Biochemist: The target is the DUF2383 domain-containing protein from Henriciella mobilis.

Target sequence: MLEKSENSRVLDALRRWLDLEVEHAQLKQQAVHIRSTLDDQILSRLLEDRASDVAQTMIRLGRELTELQSVQPADVGAKIYVLQQIIPLCDDETVCTGICQIIRADIERLDIKIERFSDERQKAG

Starting minibinder: VSFEYFLKILRELVKGESPSIRKLAEALFELAELLEGVNEELLPIVISALFKFYKKIKKKKKKKQ

The two are predicted to dock like this:
């Protein structure tokens, strides 16, 4: 079912974007740890501020990723994954709505939804 | 919880929210409905996005109170 993904600009961008996701998660975890274990509100606040800066970069680069042309279903999956992760980070809902519109257009252009039409034929046969 | 029941809950949750929040909700519903029954690889990711949206709106409602 999963085809071997070809080299694509979307997947290249996703790999770089995932590095930011890891960094963001580590900063958030460190801030929680410092607050709960060492009761250091100042350092915890600094770590949260750095995580917020990484989140803003994730939003910007995530938008740029979605604007790259999808050429395979895996590219669309990458865009949906980025949308999933940006939703809790981004206060401007129009950003996420715009990403949804791009993903919808990609699905229709690549005809992804027809991939499963044969299930109904199997049931009928 | 069934997909249609979850969508009903989310529609009720976004009542009273800004037009931008309601429009995002509808865009997510459209993606999920577009993929429902026709793409088993992508639909779960959209459902996860809907769930994260639900949690975000629910958290915002607690803050506004």
């Amino acid at each position: 079912m999963l085809e071997k993904s070809e080299n694509s600009r979307v997947l290249d961008a996703l790999r770089r974007w995932l590095d930011l996701e890891v960094e963001h998660a580590q900063l958030k975890q460190q801030a929680v740890h410092i607050r709960s274990t060492l009761d250091d509100q100042i350092l915890s606040r600094l770590l949260e501020d750095r995580a917020s800066d990484v989140a803003q970069t994730m939003i910007r680069l995530g938008r740029e990723l979605t604007e790259l042309q999808s050429v395979q279903p895996a590219d669309v999956g990458a865009k949906i994954y980025v949308l999933q992760q940006i939703i809790p980070l981004c206060d401007d809902e129009t950003v996420c709505t715009g990403i949804c519109q791009i993903i919808r257009a990609d699905i229709e252009r690549l005809d992804i939804k027809i991939e499963r039409f044969s299930d109904e034929r199997q049931k009928a046969g | 919880v069934s997909f249609e029941y979850f969508l009903k809950i989310l529609r009720e949750l976004v009542k009273g929210e800004s037009p931008s929040i309601r429009k995002l909700a509808e865009a997510l519903f459209e993606l999920a409905e577009l993929l429902e029954g026709v793409n088993e690889e992508l639909l779960p990711i959209v459902i996860s996005a809907l769930f994260k949206f639900y949690k975000k709106i629910k958290k915002k409602k607690k803050k506004k109170q």

All structures, and all effects on binding, are computed rather than measured.

The starting design is our template. Its Ser20 and Leu24, in helix 2, meet target Glu93, the serine by a hydrogen bond. Leu24 also touches target Cys96 and Thr97, while Ala49 in helix 3 meets target Gln84. If it acquires p.Ser20His/p.Leu24His/p.Ala49Gln, which way would binding move?

Structural biologist: Sharply downward, most likely. No reliable complex emerges. Larger polar side chains may fit poorly here, though no single mutation can be blamed. We keep the template unless a mutant outdoes it.

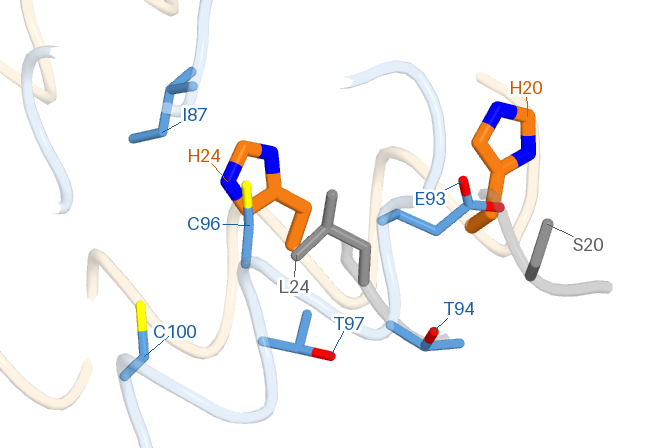
Binder p.Leu24His/p.Ser20His near target Glu93, Cys96 and Thr97, with old side chains gray, new ones orange and target residues blue. The close-ups each come from a single predicted structure, whose polar contacts are dashed; only those that persist from model to model count as bonds in the text.

Biochemist: Leu28 in helix 2 rests against target Ile87 and Cys100. In the binder's loop, Val38 touches target Lys113 and Glu41 has no regular partner. Where does p.Leu28Tyr/p.Val38Ala/p.Glu41Tyr push binding?

Structural biologist: Far downward, by prediction. The binder cannot be placed with confidence. Tyrosine at 28 may be too bulky and polar for that hydrophobic patch.

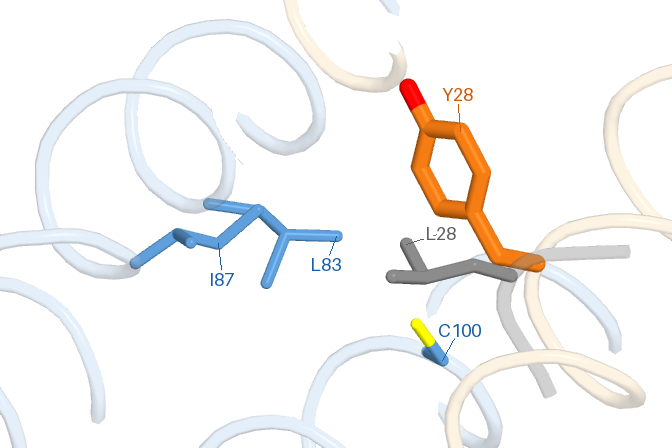
Binder p.Leu28Tyr beside target Leu83, Ile87 and Cys100.

Biochemist: Binder Glu30 forms a salt bridge with target Arg104. Lys56 in helix 3 hydrogen-bonds to the target backbone at Ile87 and Cys90, and loop residue Glu40 is unengaged. Is binding preserved, improved or reduced following p.Glu30Ala/p.Glu40Tyr/p.Lys56Ile?

Structural biologist: Reduced, in the model. Ala30 only grazes target Arg104, Ile56 lies against target Ile87 and Pro88, and Tyr40 stays free. Nonpolar contact probably fails to repay the lost salt bridge and hydrogen bonds.

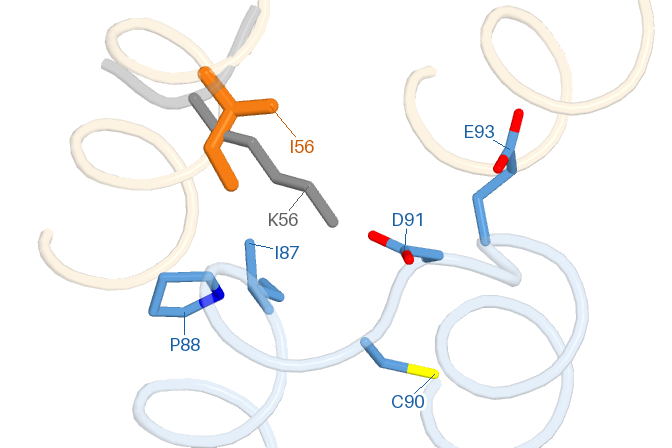
Binder p.Lys56Ile near target Ile87, Pro88 and Cys90.

Biochemist: In helix 3, Ile45 touches target Ile80, Ser48 hydrogen-bonds to target Gln84, and Lys58 makes no lasting contact. With p.Ile45Ala/p.Ser48Pro/p.Lys58Glu, which way would binding move?

Structural biologist: Downward, the prediction says. Ala45 and Pro48 keep those neighbours without the hydrogen bond, and Glu58 is unengaged. Binder Leu31 loses target Cys100 and Arg104. Proline, lacking a backbone amide hydrogen, may distort the helix.

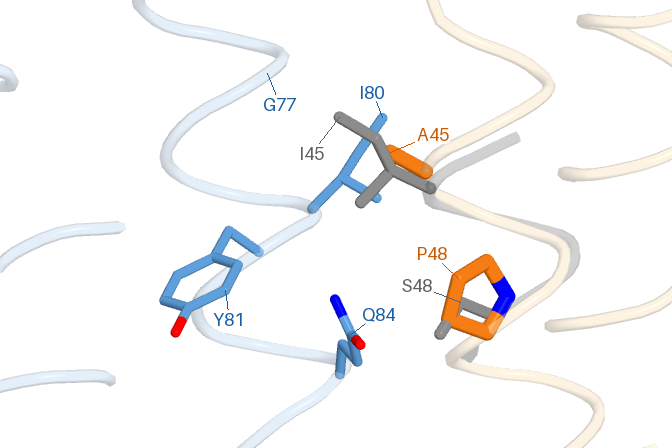
Binder p.Ile45Ala/p.Ser48Pro opposite target Ile80 and Gln84.

Biochemist: Ile21 in helix 2 touches target Glu93, and Leu28 meets target Ile87 and Cys100. In which direction does p.Ile21Val/p.Leu28Phe/p.Glu40Lys push binding?

Structural biologist: Steeply downward, as computed. Val21 keeps its partner, Phe28 adds target Leu83, and Lys40 is free. However, binder Val38 loses target Lys113, and binder Asn39 and Leu42 lose target Ile112. The ring may wedge that end of the interface open.

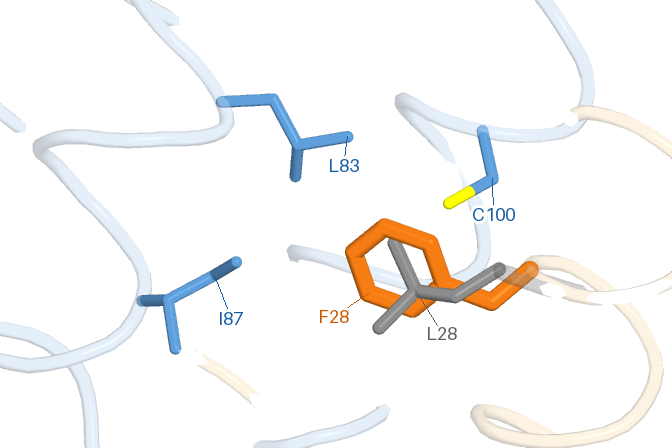
Binder p.Leu28Phe with target Leu83, Ile87 and Cys100.

Biochemist: Leu31 in helix 2 nestles among target Cys100, Ile103 and Arg104, and binder Ser20 bonds to target Glu93. Does p.Ser20Pro/p.Leu31His/p.Glu40Gln preserve, improve or reduce binding?

Structural biologist: It greatly reduces predicted binding, leaving no trustworthy arrangement. Burying polar histidine in leucine's greasy site is a plausible cost, and proline may add another.

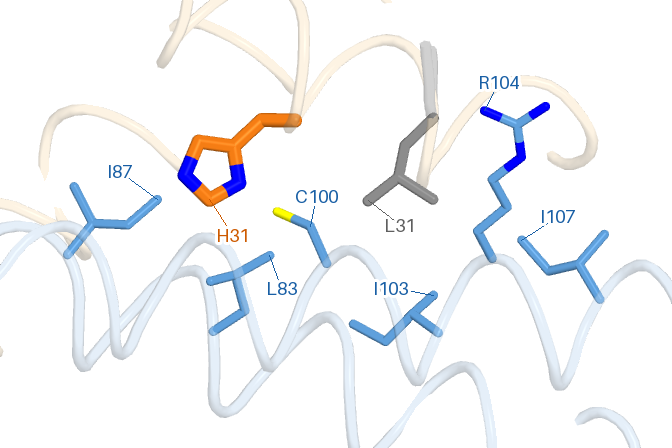
Binder p.Leu31His, overlaid on the template's pose, near target Cys100, Ile103 and Arg104.

Biochemist: Binder Ser20 and Ser48 hydrogen-bond to target Glu93 and Gln84 respectively, and Ile45 leans on target Ile80. If the template acquires p.Ser20Ala/p.Ile45Gly/p.Ser48Ala, where would binding go?

Structural biologist: Upward, by prediction, so this mutant becomes the template. Ala20 skims target Glu93, Thr94 and Thr97. Ala48 touches target Gln84, which now hydrogen-bonds to the binder's backbone at Gly45. Binder Lys56 gains a salt bridge to target Glu93, although Asn39 loses target Ile112. Smaller side chains may let helix 3 settle closer, but the credit cannot be divided.

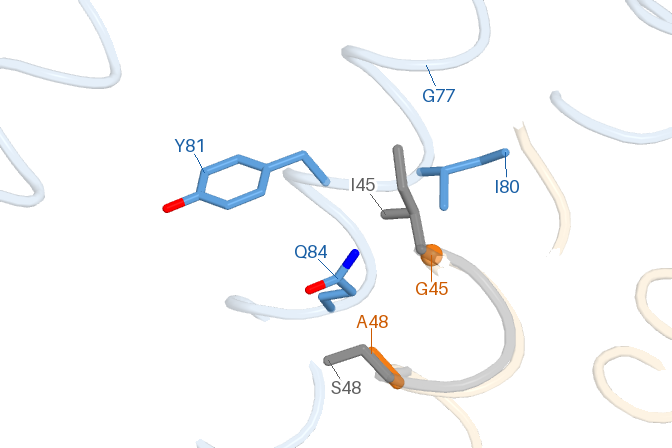
Binder p.Ile45Gly/p.Ser48Ala facing target Ile80 and Gln84.

Biochemist: Leu34 in helix 2 touches target Ile107, while loop residues Glu36 and Glu41 lack stable partners. Which way does p.Leu34Met/p.Glu36Asp/p.Glu41Val push binding?

Structural biologist: Nowhere much in the model, so the template stays. Met34 additionally reaches target Arg104 and Glu108, and both loop positions remain unengaged. Methionine seems tolerated, but touching more need not mean binding better.

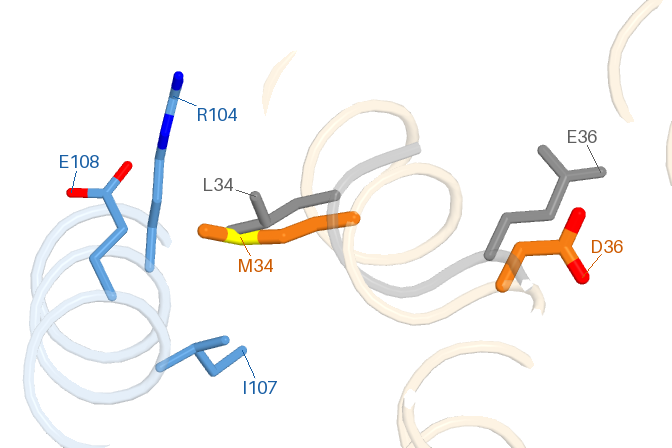
Binder p.Leu34Met/p.Glu36Asp with target Arg104, Ile107 and Glu108.

Biochemist: In helix 3, Leu42 and Val46 cover target Ile80, and Leu42 also meets target Ile112. Binder Ala20 skims the target around Glu93. Is binding preserved, improved or reduced after p.Ala20Gln/p.Leu42Tyr/p.Val46Ser?

Structural biologist: Heavily reduced, as modelled. Tyr42 meets target Pro73 instead, Ser46 hardly reaches target Ile80, and Gln20 brushes target Glu93. Binder Leu31 also loses target Cys100. Uncovering the target's isoleucines probably sacrifices hydrophobic burial.

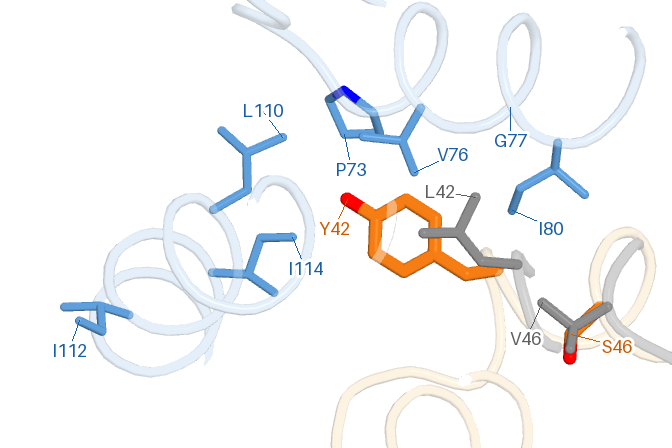
Binder p.Leu42Tyr/p.Val46Ser near target Pro73, Ile80 and Ile112.

Biochemist: Along helix 2, Leu28 meets target Ile87 and Cys100, Leu31 meets target Cys100, Ile103 and Arg104, and Leu35 meets target Ile107. Given p.Leu28Phe/p.Leu31Phe/p.Leu35Val, how would binding move?

Structural biologist: A large fall is expected. Phe28 adds target Leu83, but Phe31 retains only target Ile103, and Val35 scarcely reaches target Ile107. Binder Lys56 loses its salt bridge. All the replacements are hydrophobic, which suggests that shape matters here too.

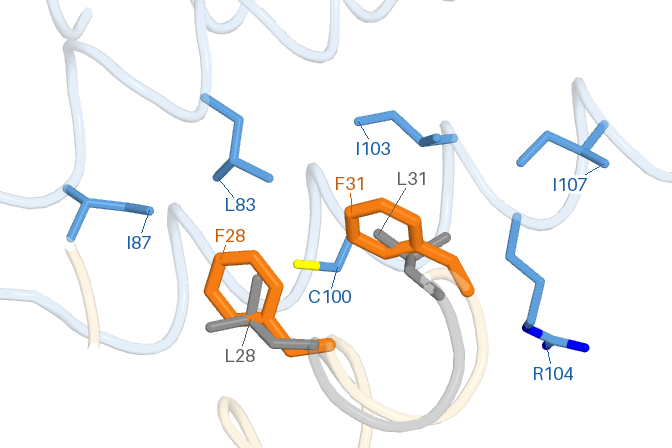
Binder p.Leu31Phe/p.Leu28Phe among target Leu83, Ile87, Cys100 and Ile103.

Biochemist: Binder Leu34 touches target Ile107, Gly45 bonds to target Gln84, and Ala49 sits against target Leu83 and Gln84. Where does p.Leu34Met/p.Gly45Ala/p.Ala49Val push binding?

Structural biologist: Predicted binding stays about level, and we keep the template. Met34 spreads to target Arg104, Glu108 and Lys113, Ala45 trades the hydrogen bond for contact with target Ile80, and Val49 adds target Ile87. Meanwhile, binder Leu28 loses target Ile87, and Lys52 loses target Gln85 and Pro88. Gains and losses may cancel.

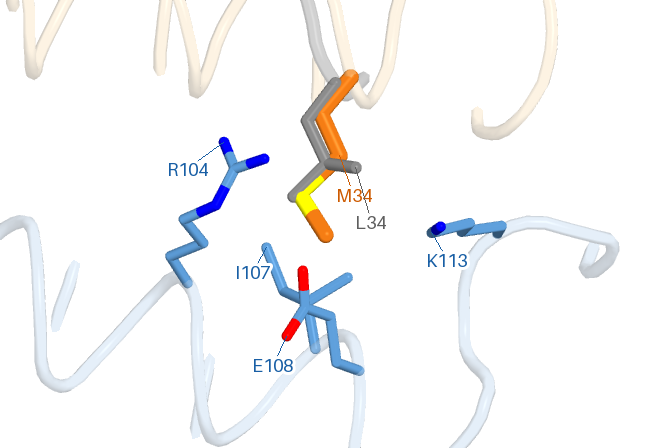
Binder p.Leu34Met beside target Arg104, Ile107, Glu108 and Lys113.

Biochemist: Binder Glu30 now only brushes target Arg104, Leu31 occupies its site by target Ile103, and Val46 covers target Ile80. Does binding hold, improve or decline with p.Glu30Tyr/p.Leu31Gly/p.Val46Glu?

Structural biologist: It is predicted to decline severely, with no dependable complex to inspect. Glycine probably leaves a cavity and loosens the helix, while glutamate would put charge against a hydrophobic surface.

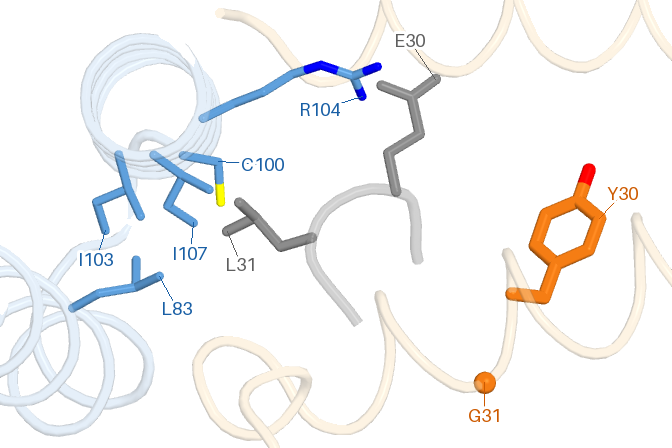
Binder p.Leu31Gly/p.Glu30Tyr, overlaid on the template's pose, near target Cys100, Ile103 and Arg104.

Biochemist: In the binder's loop, Gly37's backbone hydrogen-bonds to target Arg116 and Glu40 is free. Suppose they change together with Leu31, as p.Leu31Gly/p.Gly37Ile/p.Glu40Ile. Which way would binding go?

Structural biologist: Far downward, the model suggests, and the binder's placement is uncertain. Every mutant replacing Leu31 fares badly, consistent with an anchoring role, though none changes it alone. Isoleucine might also restrict a turn that glycine permits.

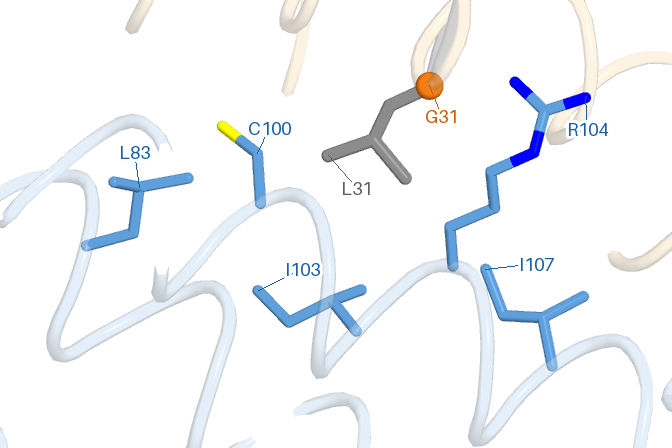
Binder p.Leu31Gly, superimposed on the template's pose, by target Cys100, Ile103 and Ile107.

Biochemist: Binder Leu24 contacts target Glu93, Cys96 and Thr97, Leu28 spans target Ile87 and Cys100, and loop residue Asn39 touches target Ile114. In which direction does p.Leu24Ile/p.Leu28Val/p.Asn39Met push binding?

Structural biologist: Strongly downward, by prediction. Ile24 loses target Thr97 and Val28 loses target Cys100, while Met39 finds target Val76, Ile107 and Ile112. The binder shifts, gaining some contacts early in helix 2 but parting Leu31 from target Arg104 and Leu35 from target Ile107. Side chains that branch near the backbone may not reproduce leucine's reach.

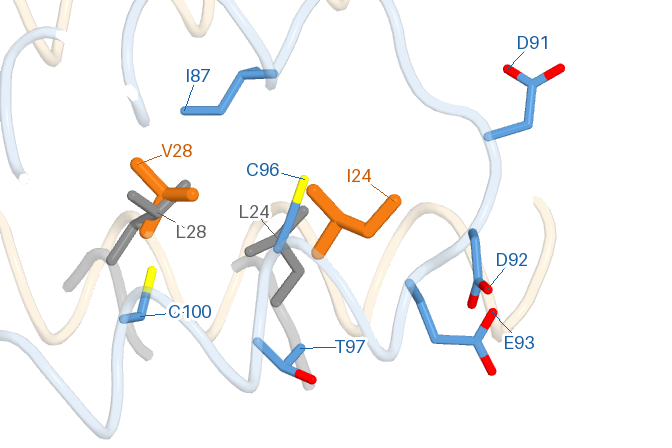
Binder p.Leu24Ile/p.Leu28Val opposite target Ile87, Cys96, Thr97 and Cys100.

Biochemist: Binder Ile21 touches target Glu93, Asn39 touches target Ile114, and Ala49 faces target Leu83 and Gln84. Is binding preserved, improved or reduced following p.Ile21His/p.Asn39Leu/p.Ala49Phe?

Structural biologist: Greatly reduced, as computed, without a credible bound structure. Position 49 appears to accommodate valine, but a phenyl ring may exceed the available room.

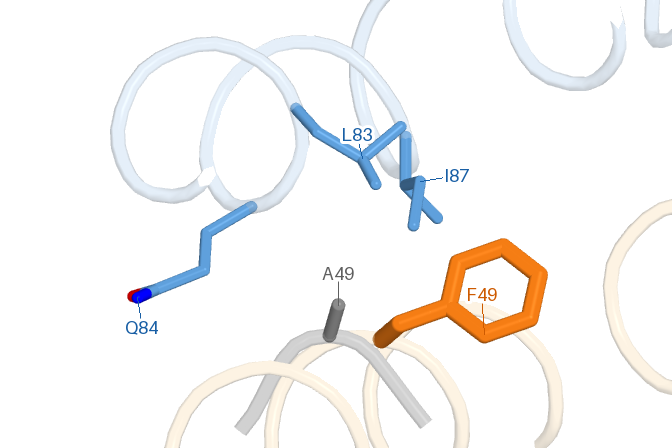
Binder p.Ala49Phe, overlaid on the template's pose, beside target Leu83, Gln84 and Ile87.

Biochemist: Binder Ala20 and Ile21 lie by target Glu93. Lys52 in helix 3 hydrogen-bonds to target Gln85 and touches target Pro88. With p.Ala20Gln/p.Ile21His/p.Lys52Met, where would binding move?

Structural biologist: Downward, according to the model. Gln20 and His21 both contact target Glu93, the histidine with a hydrogen bond, and Met52 rests on target Gln84 and Pro88. Binder Asn39 regains target Ile112, but Leu28 loses target Ile87. That loss and the missing lysine hydrogen bond may outweigh the gains.

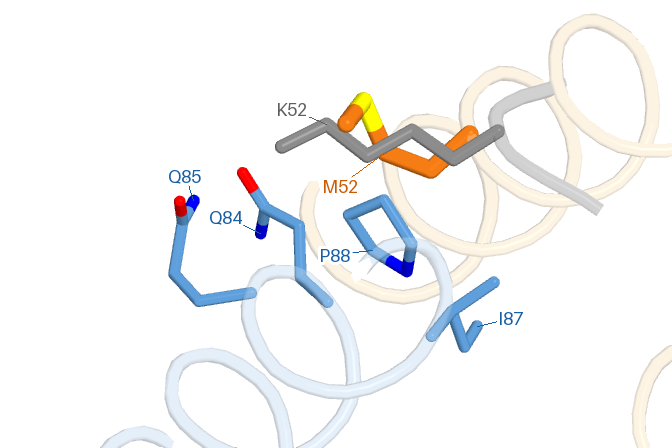
Binder p.Lys52Met near target Gln84, Gln85 and Pro88.

Biochemist: Binder Leu34 touches target Ile107, whereas Phe29 in helix 2 and Lys61 in helix 3 have no persistent target contact. Which way does p.Phe29Ile/p.Leu34Met/p.Lys61Gln push binding?

Structural biologist: Upward, by prediction, making this the template. Met34 touches target Arg104 and Ile107, Ile29 and Gln61 stay off the interface, and binder Lys52 loses target Pro88. The contacts don't explain the gain, since p.Leu34Met also appears in mutants that come out level.

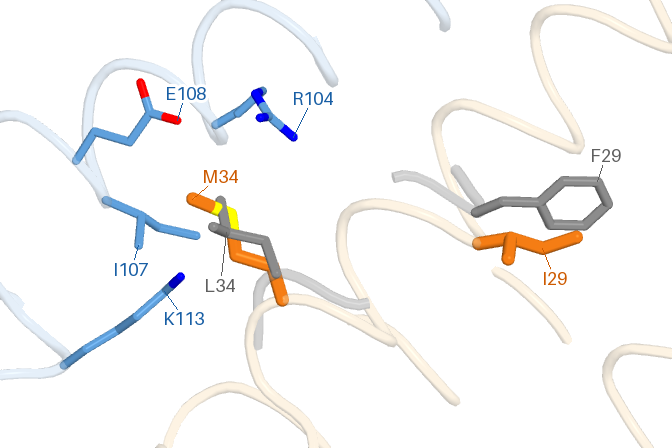
Binder p.Leu34Met/p.Phe29Ile with target Arg104 and Ile107.

Biochemist: Which design is best overall?

Structural biologist: That last one, which carries p.Ser20Ala/p.Phe29Ile/p.Leu34Met/p.Ile45Gly/p.Ser48Ala/p.Lys61Gln. It is predicted to bind better than the starting design, and its interface is modelled with confidence.

Final sequence: VSFEYFLKILRELVKGESPAIRKLAEALIELAEMLEGVNEELLPGVIAALFKFYKKIKKKQKKKQ

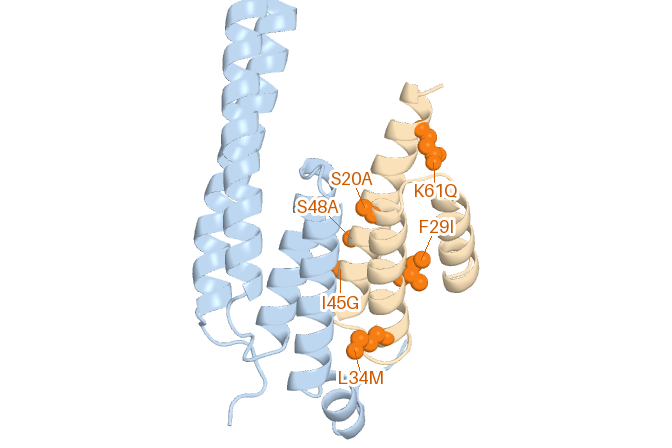
The whole final complex, with the target pale blue, the binder pale orange and side chains that differ from the start as orange spheres.

Biochemist: So what does this target want from a binder?

Structural biologist: The predictions favor an aliphatic face, although grouped mutations make each position's role an inference. Leucines at binder positions 24, 28, 31 and 35 follow target Cys96, Ile87, Cys100, Ile103 and Ile107, with leucine or methionine at 34. Binder Leu42 and Val46 cover the patch around target Ile80.

Opposite target Gln84, they favor small residues: glycine at 45 and alanine at 48 and 49. Around the edge, they favor keeping binder Glu30 for target Arg104, Lys52 for target Gln85, and Lys56 for target Glu93 and the backbone at Ile87 and Cys90.

They argue against aromatic rings at binder positions 28, 31, 42 and 49, glycine at 31, polar replacements at 24, 31 and 46, and proline at 48. Even isoleucine at 24 with valine at 28 looks risky, because this surface seems to need leucine's shape as well as its hydrophobicity.